User: The target is a bacterial RTX toxin-activating lysine-acyltransferase, and the binder is a 66-residue minibinder.

Target: MTHKNNGDTGASPFTHDAPEGAVRSVSQVFGEVVWLMSQSPLHKNFFIADLEWMIMVPVMLKQFRMFYDQDKPIGCAFWGTVSDEVEERLKSGNAKLKPQDWKSGDNLWCIEVIAPFGGHEAMLQDLKENVFAEREISYLWNEDGKGVVKSV

Starting design: MTEKEIKEKVIELLRKKGLSEKQIKILLGLIDVDILEEFLNEEPLWLDEVRDYIKRNPETFAGIVQ

Backbone model:
């Protein structure tokens, strides 16, 4: 197949495992996520206290996926299966979930994607295809200062 | 093994690691039993960190045991 344009080739531009020889732990993943947040204009102004509900809880639950370019983290995504009540809160723009909210029901949401170097759509597609067996994933996206519910 | 048998095995192993009944209830409310079994067998550092975090931050998980 010759390459002619900007079309998606279907090839994954990333891997999902930590570098060879690294011990994967909660604190190690947390450090990589904070590194990504520090590079992200959307995320660099959160308080350390916000990291508990945003990052620490889903990491402890293994409801996350890291994305690497070779040995470098380039993105991460966090998901939950939420109740109808929690879904309504997410739709209203409130992504501050309590620990029990992350697995409270059957509505699949990507709660946060941190992709400071681009590629969030490919990362969401990877979750759909490789983690959730083509199941539809809802997420909130900022369009012109307004939260819009989208899906992949 | 049945899901019940796996759960009972996991609970007993968590007790042997020194977790309290409250901490075990929190873990079972947060994490699928098959994933906890993997933690016990293959990722002990991960589980130790989660246990320690729950111990140091009980208010964070109050809604799970209520």
């Amino acid at each position: 197949m010759t390459h002619k344009n900007n079309g998606d080739t279907g090839a994954s531009p990333f891997t999902h495992d930590a570098p060879e020889g690294a011990v994967r732990s909660v604190s190690q993943v947390f450090g990589e996520v904070v590194w990504l947040m520090s590079q992200s204009p959307l995320h660099k102004n959160f308080f350390i206290a916000d990291l508990e509900w945003m990052i620490m809880v889903p990491v402890m639950l293994k409801q996350f996926r890291m994305f690497y370019d070779q040995d470098k983290p380039i993105g991460c995504a966090f998901w939950g299966t939420v109740s109808d009540e929690v879904e309504e809160r997410l739709k209203s723009g409130n992504a501050k979930l309590k620990p029990q909210d992350w697995k409270s029901g059957d509505n699949l949401w990507c709660i946060e994607v941190i992709a400071p170097f681009g590629g969030h759509e490919a990362m969401l597609q990877d979750l759909k295809e490789n983690v959730f067996a083509e199941r539809e994933i809802s997420y909130l996206w900022n369009e012109d200062g307004k939260g819009v519910v989208k899906s992949v | 093994m049945t899901e019940k048998e796996i759960k009972e095995k996991v609970i007993e192993l968590l007790r042997k690691k020194g977790l309290s009944e409250k901490q075990i209830k929190i873990l079972l409310g947060l994490i699928d039993v098959d994933i906890l079994e993997e933690f016990l067998n293959e990722e002990p550092l991960w589980l130790d960190e989660v246990r320690d975090y729950i111990k140091r931050n009980p208010e964070t998980f109050a809604g799970i045991v209520q």

How does the design sit?

Expert: Mostly on its fourth helix. There, binder W46 lies among target R24, S25, V26, V29, V59, K62 and F64, while E49 hydrogen-bonds to target S27 and the backbone of V26 and S27. Binder Y53 and T60 hydrogen-bond to target E52. Binder L30, V50 and F61 cover a hydrophobic patch formed by target M60, L61 and P99, and D32 and E43 form salt bridges with target K103 and K62, respectively.

All structures and outcomes here are computed, with no experiment behind them. Each trial is compared with the template, the best design so far.

User: What does L30->M do?

Expert: Predicted affinity rises, and this becomes the template. In the binder's second helix, leucine touches target L61 and P99, whereas methionine touches M60 and L61. Its longer, flexible chain may suit that patch better, though contacts also shift elsewhere: binder E43 and L45 pick up target R24 and V23, and W46 loses a hydrogen bond to the backbone of target M60.

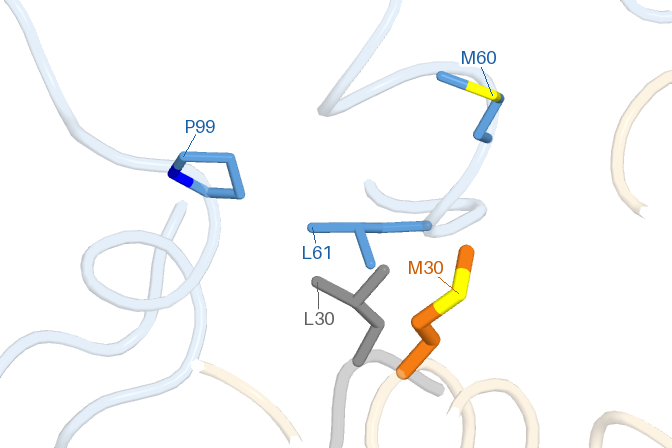
L30->M near target M60, L61 and P99, with the old side chain in gray, the new one in orange and target residues in blue. Here and below, any dashes link polar atoms that lie close in one sampled model; the description keeps to bonds found in a majority of the models.

User: And F39->R, in the third helix?

Expert: Computed binding goes down sharply. Phenylalanine rests against target K62. Arginine does too, but it puts a positive charge beside the lysine's own, and repulsion is the likely cost.

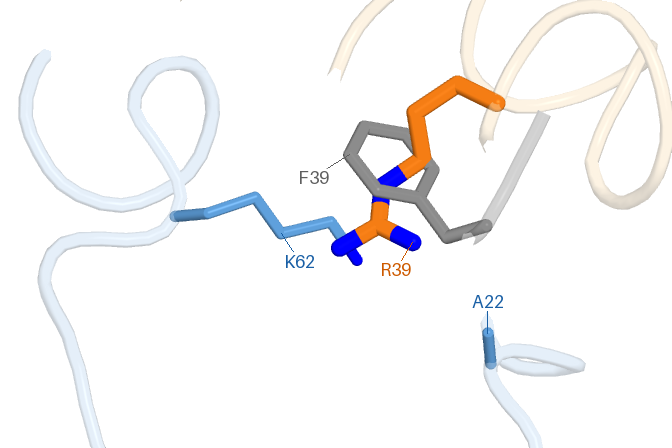
F39->R beside target A22 and K62.

User: What about W46->Y?

Expert: Predicted affinity falls a long way. In the template, tryptophan contacts target V26 and K62. Tyrosine keeps both, adds S25 and V59, and hydrogen-bonds to the V59 backbone. Binder E43 and L45 lose touch with target R24 and V23, but the contacts don't clearly explain so large a drop.

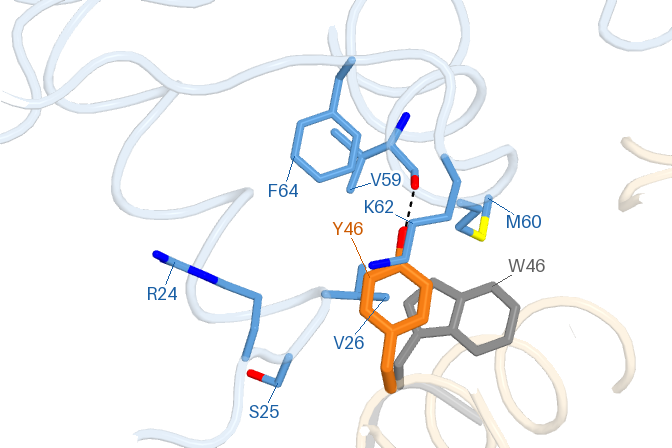
W46->Y among target R24, S25, V26, V59, M60, K62 and F64.

User: How does W46->Y/T60->Y fare?

Expert: Computed binding goes down, though less than with W46->Y alone, and the template stays. Binder Y46 sits as in the previous trial. In the fifth helix, Y60 trades threonine's hydrogen bond to target E52 for packing against E52, V57 and P99. That swap is the only difference between the two trials, so the broader ring seems to recover some of the loss.

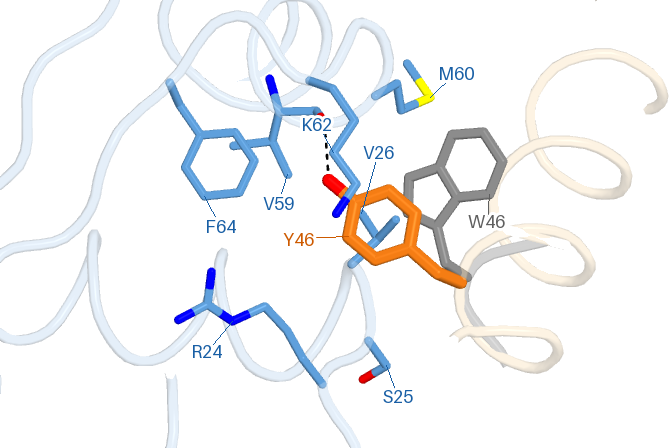
W46->Y from this pair, with target S25, V26, V59 and K62 nearby.

User: What happens with Y53->F?

Expert: There is a steep fall in predicted affinity. The ring still lies against target E52, M56 and M60, but without the hydroxyl it cannot hydrogen-bond to E52. That bond probably matters, and a new contact between binder I54 and target M60 doesn't make up for it.

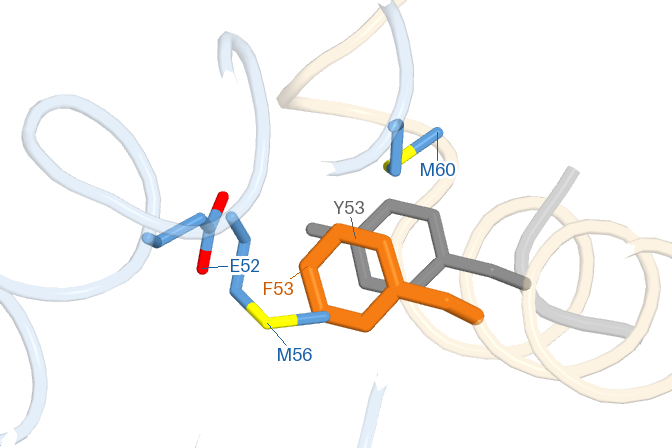
Y53->F against target E52, M56 and M60.

User: And I31->P?

Expert: Computed binding drops heavily. Isoleucine, in the loop after the binder's second helix, leans on target L61 and K62. The proline variant has no reliable placement on the target, so its contacts are unknown. Proline restricts the backbone and may distort this loop.

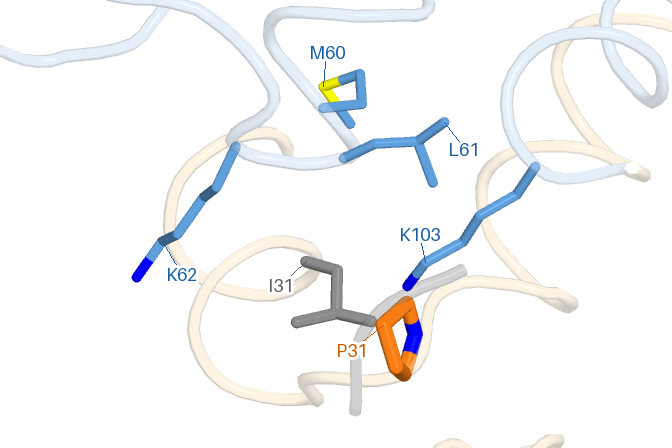
I31->P near target M60, L61, K62 and K103.

User: What does F39->I/F61->Y give?

Expert: Predicted affinity falls. Binder I39 still meets target K62. Binder Y61 keeps the phenylalanine's contacts with target M60 and P99 but loses V57, and neighboring T60 loses its hydrogen bond to target E52. A hydroxyl may be unwelcome on this hydrophobic patch, but either swap could be responsible.

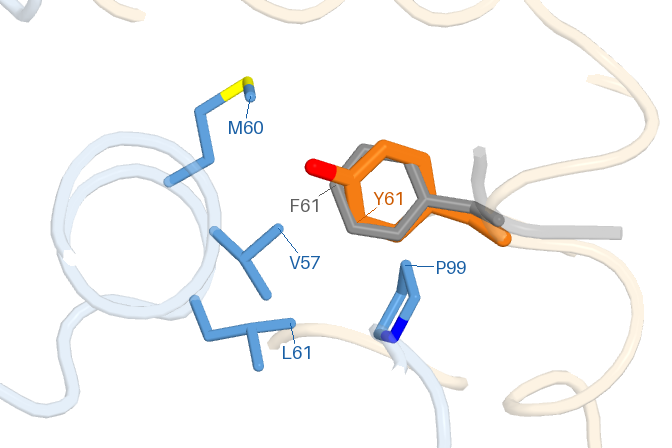
F61->Y beside target V57, M60, L61 and P99.

User: How about E43->Q/E49->Q/T60->N/F61->Y?

Expert: Computed binding goes far down, and the model cannot settle on a bound arrangement. In the template, binder E43 pairs with target K62, E49 bonds to target V26 and S27, T60 bonds to target E52, and F61 covers the hydrophobic patch. Glutamines remove the charge from both glutamates, plausibly weakening their interactions, but no single swap can be blamed.

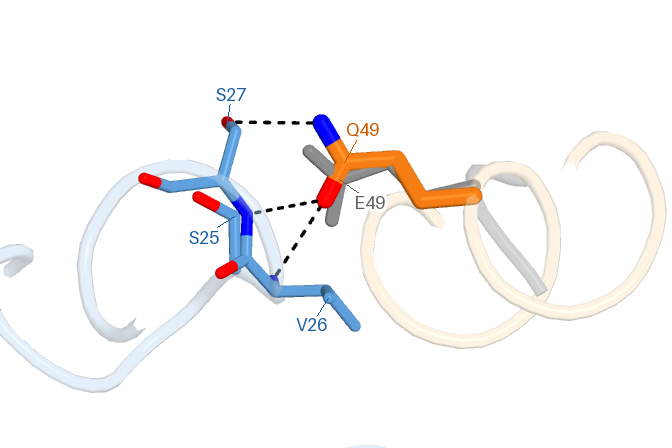
E49->Q near target S25, V26 and S27.

User: And F39->L/E43->M/E49->D/Y53->H?

Expert: Predicted affinity falls substantially. Binder D49 preserves the hydrogen bonds to target V26 and S27 and adds one to S25, and H53 still bonds to target E52. However, L39 and M43 only graze target K62, so E43's salt bridge is gone, as is binder T60's bond to E52. The looser hold on K62 is a reasonable suspect, though the swaps aren't separated.

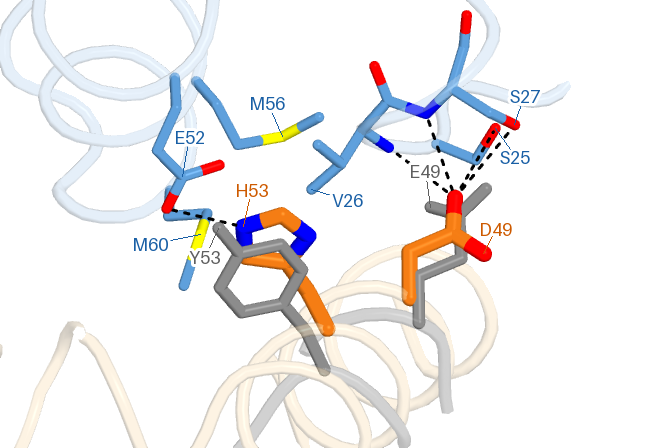
E49->D and Y53->H with target S25, V26, S27, E52, M56 and M60.

User: What about Q23->D/M30->F/W46->Y/I64->V?

Expert: Computed binding goes up, and all four swaps enter the template. Binder F30 adds target V57 and P99 to methionine's M60 and L61, spreading a flat ring across the patch. Y46 reaches target R24, S25 and V59 as well as V26 and K62, and bonds to the V59 backbone. V64 touches target P99 in addition to Q100, while position 23 has no lasting target contact before or after.

The wider hydrophobic coverage may be what helps, but the credit belongs to the set. W46->Y is costly alone, so its value may depend on the swaps that accompany it.

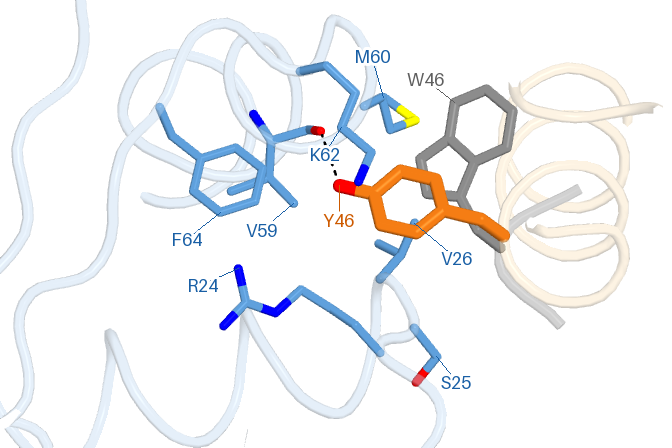
W46->Y from this set, among target R24, S25, V26, V59 and K62.

User: What does E49->L do?

Expert: Predicted affinity plunges, and no dependable pose emerges. Glutamate accepts hydrogen bonds from target S27 and the backbone of V26 and S27, at the start of a helix, where exposed amide groups favor a negative charge. Leucine offers those groups no partner, which probably removes an anchor.

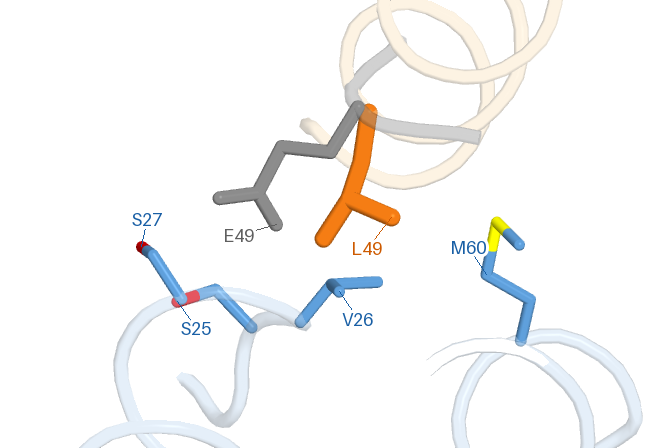
E49->L overlaid on the template's pose, near target S25, V26, S27 and M60.

User: And E49->V?

Expert: Again computed binding goes down steeply, with the binder's position uncertain. Valine is smaller than leucine and equally unable to bond to target V26 and S27, which points to lost polar chemistry more than to a poor fit of one shape.

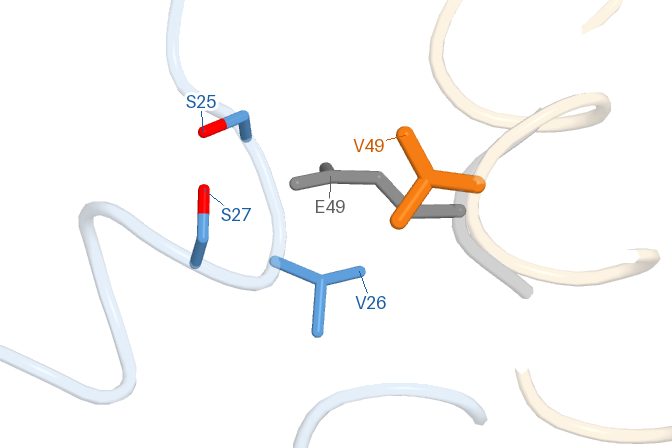
E49->V overlaid on the template's pose, near target S25, V26 and S27.

User: How does R51->A/T60->Y fare?

Expert: Predicted affinity rises, making this the new template. Binder position 51, in the fourth helix, has no persistent target contact with either residue. Y60 gives up threonine's hydrogen bond to target E52, keeps packing on E52 and P99, and adds V57. Elsewhere, binder F30's backbone bonds to target K103, I31 regains target L61, and E38 forms a salt bridge with target K62.

T60->Y also softens the loss from W46->Y in the earlier pair, so it is a likely contributor, though R51->A may help indirectly.

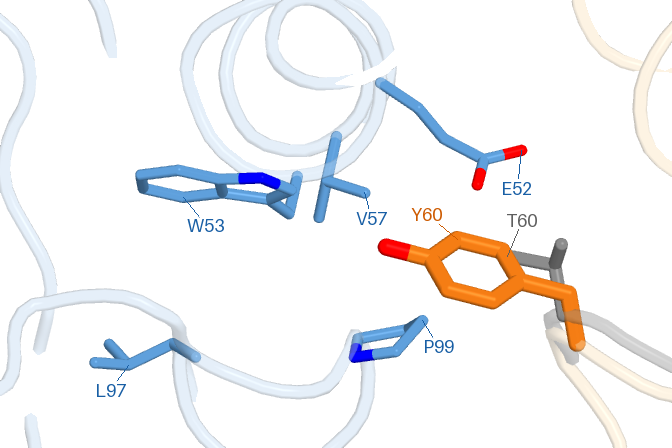
T60->Y among target E52, W53, V57, L97 and P99.

User: What happens with I35->E/E49->F/Y53->F/Y60->D?

Expert: A large drop in computed binding follows, with no trustworthy pose. The swaps remove the groups with which binder E49 and Y53 bond to the target. They also put acids where I35 packs against target K62 and Y60 against E52, V57 and P99. Aspartate could repel E52, but the individual costs can't be told apart.

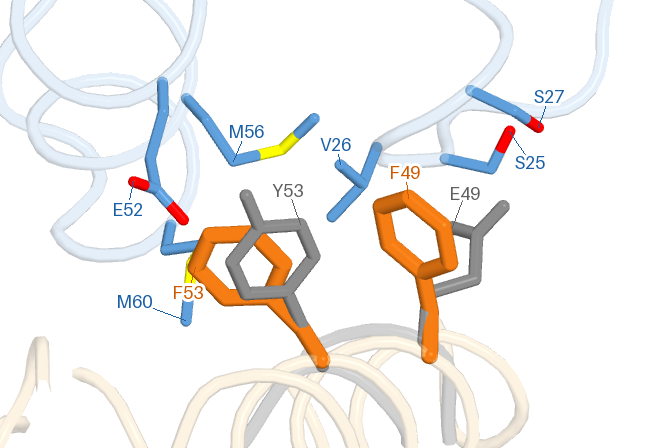
Y53->F and E49->F overlaid on the template's pose, with target S25, V26, S27, E52, M56 and M60.

User: And V50->K?

Expert: Predicted affinity falls sharply, and the binder finds no convincing placement. Valine, in the fourth helix, sits against target M60. Lysine would bring a long, charged chain into that hydrophobic contact, where it is probably hard to fit and to keep hydrated.

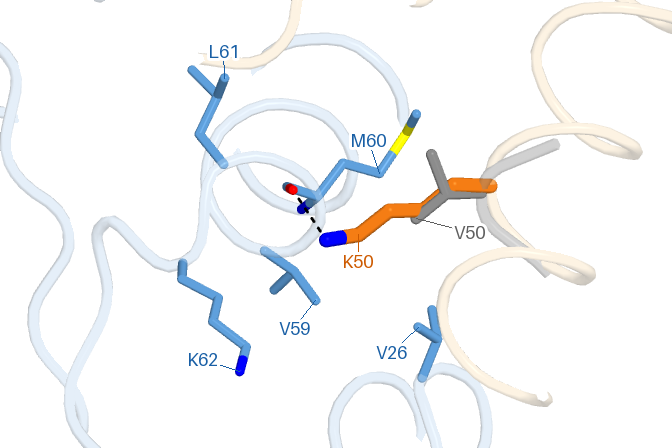
V50->K near target V26, V59, M60, L61 and K62.

User: What about F30->Y/E49->K/I54->M/G63->A?

Expert: Computed binding goes down a great deal, and the pose is unresolved. In the template, binder F30 covers the hydrophobic patch, I54 meets target M60, and G63 just brushes target Q100. E49->K reverses the charge facing the backbone of target V26 and S27. Given the single swaps at that position, it could account for the fall, so little can be concluded about the others.

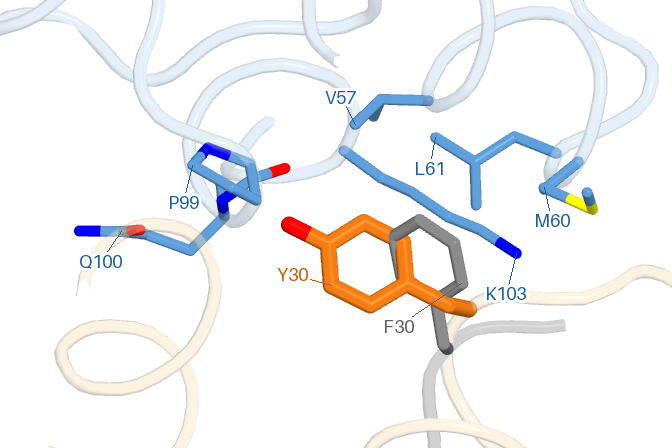
F30->Y near target V57, M60, L61, P99, Q100 and K103.

User: Which design comes out best, and what does this target want?

Expert: The template that results from R51->A/T60->Y. It differs from the start by Q23->D/L30->F/W46->Y/R51->A/T60->Y/I64->V, its predicted affinity is far higher, and its interface is modelled with confidence.

Final design: MTEKEIKEKVIELLRKKGLSEKDIKILLGFIDVDILEEFLNEEPLYLDEVADYIKRNPEYFAGVVQ

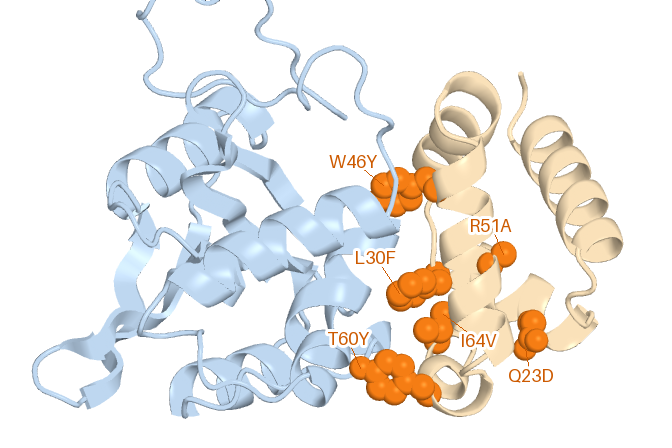
The whole final complex, with the target in pale blue, the binder in pale orange and side chains that differ from the start as orange spheres.

The predictions favor broad hydrophobic coverage of target V57, M60, L61 and P99, supplied by aromatic rings at binder 30, 60 and 61 and aliphatic chains at 31, 50 and 54. They also favor two polar anchors: binder E49 facing target V26 and S27, and Y53 with its hydroxyl on target E52. The target's lysines suit acidic partners, with binder D32 at K103 and E38 and E43 at K62, alongside packing from F39. Binder 46 is aromatic throughout, but tyrosine comes out ahead only together with other swaps.

The predictions argue against a positive charge at binder 39 or 50, proline at 31, a nonpolar side chain at 49, and removing the hydroxyl at 53.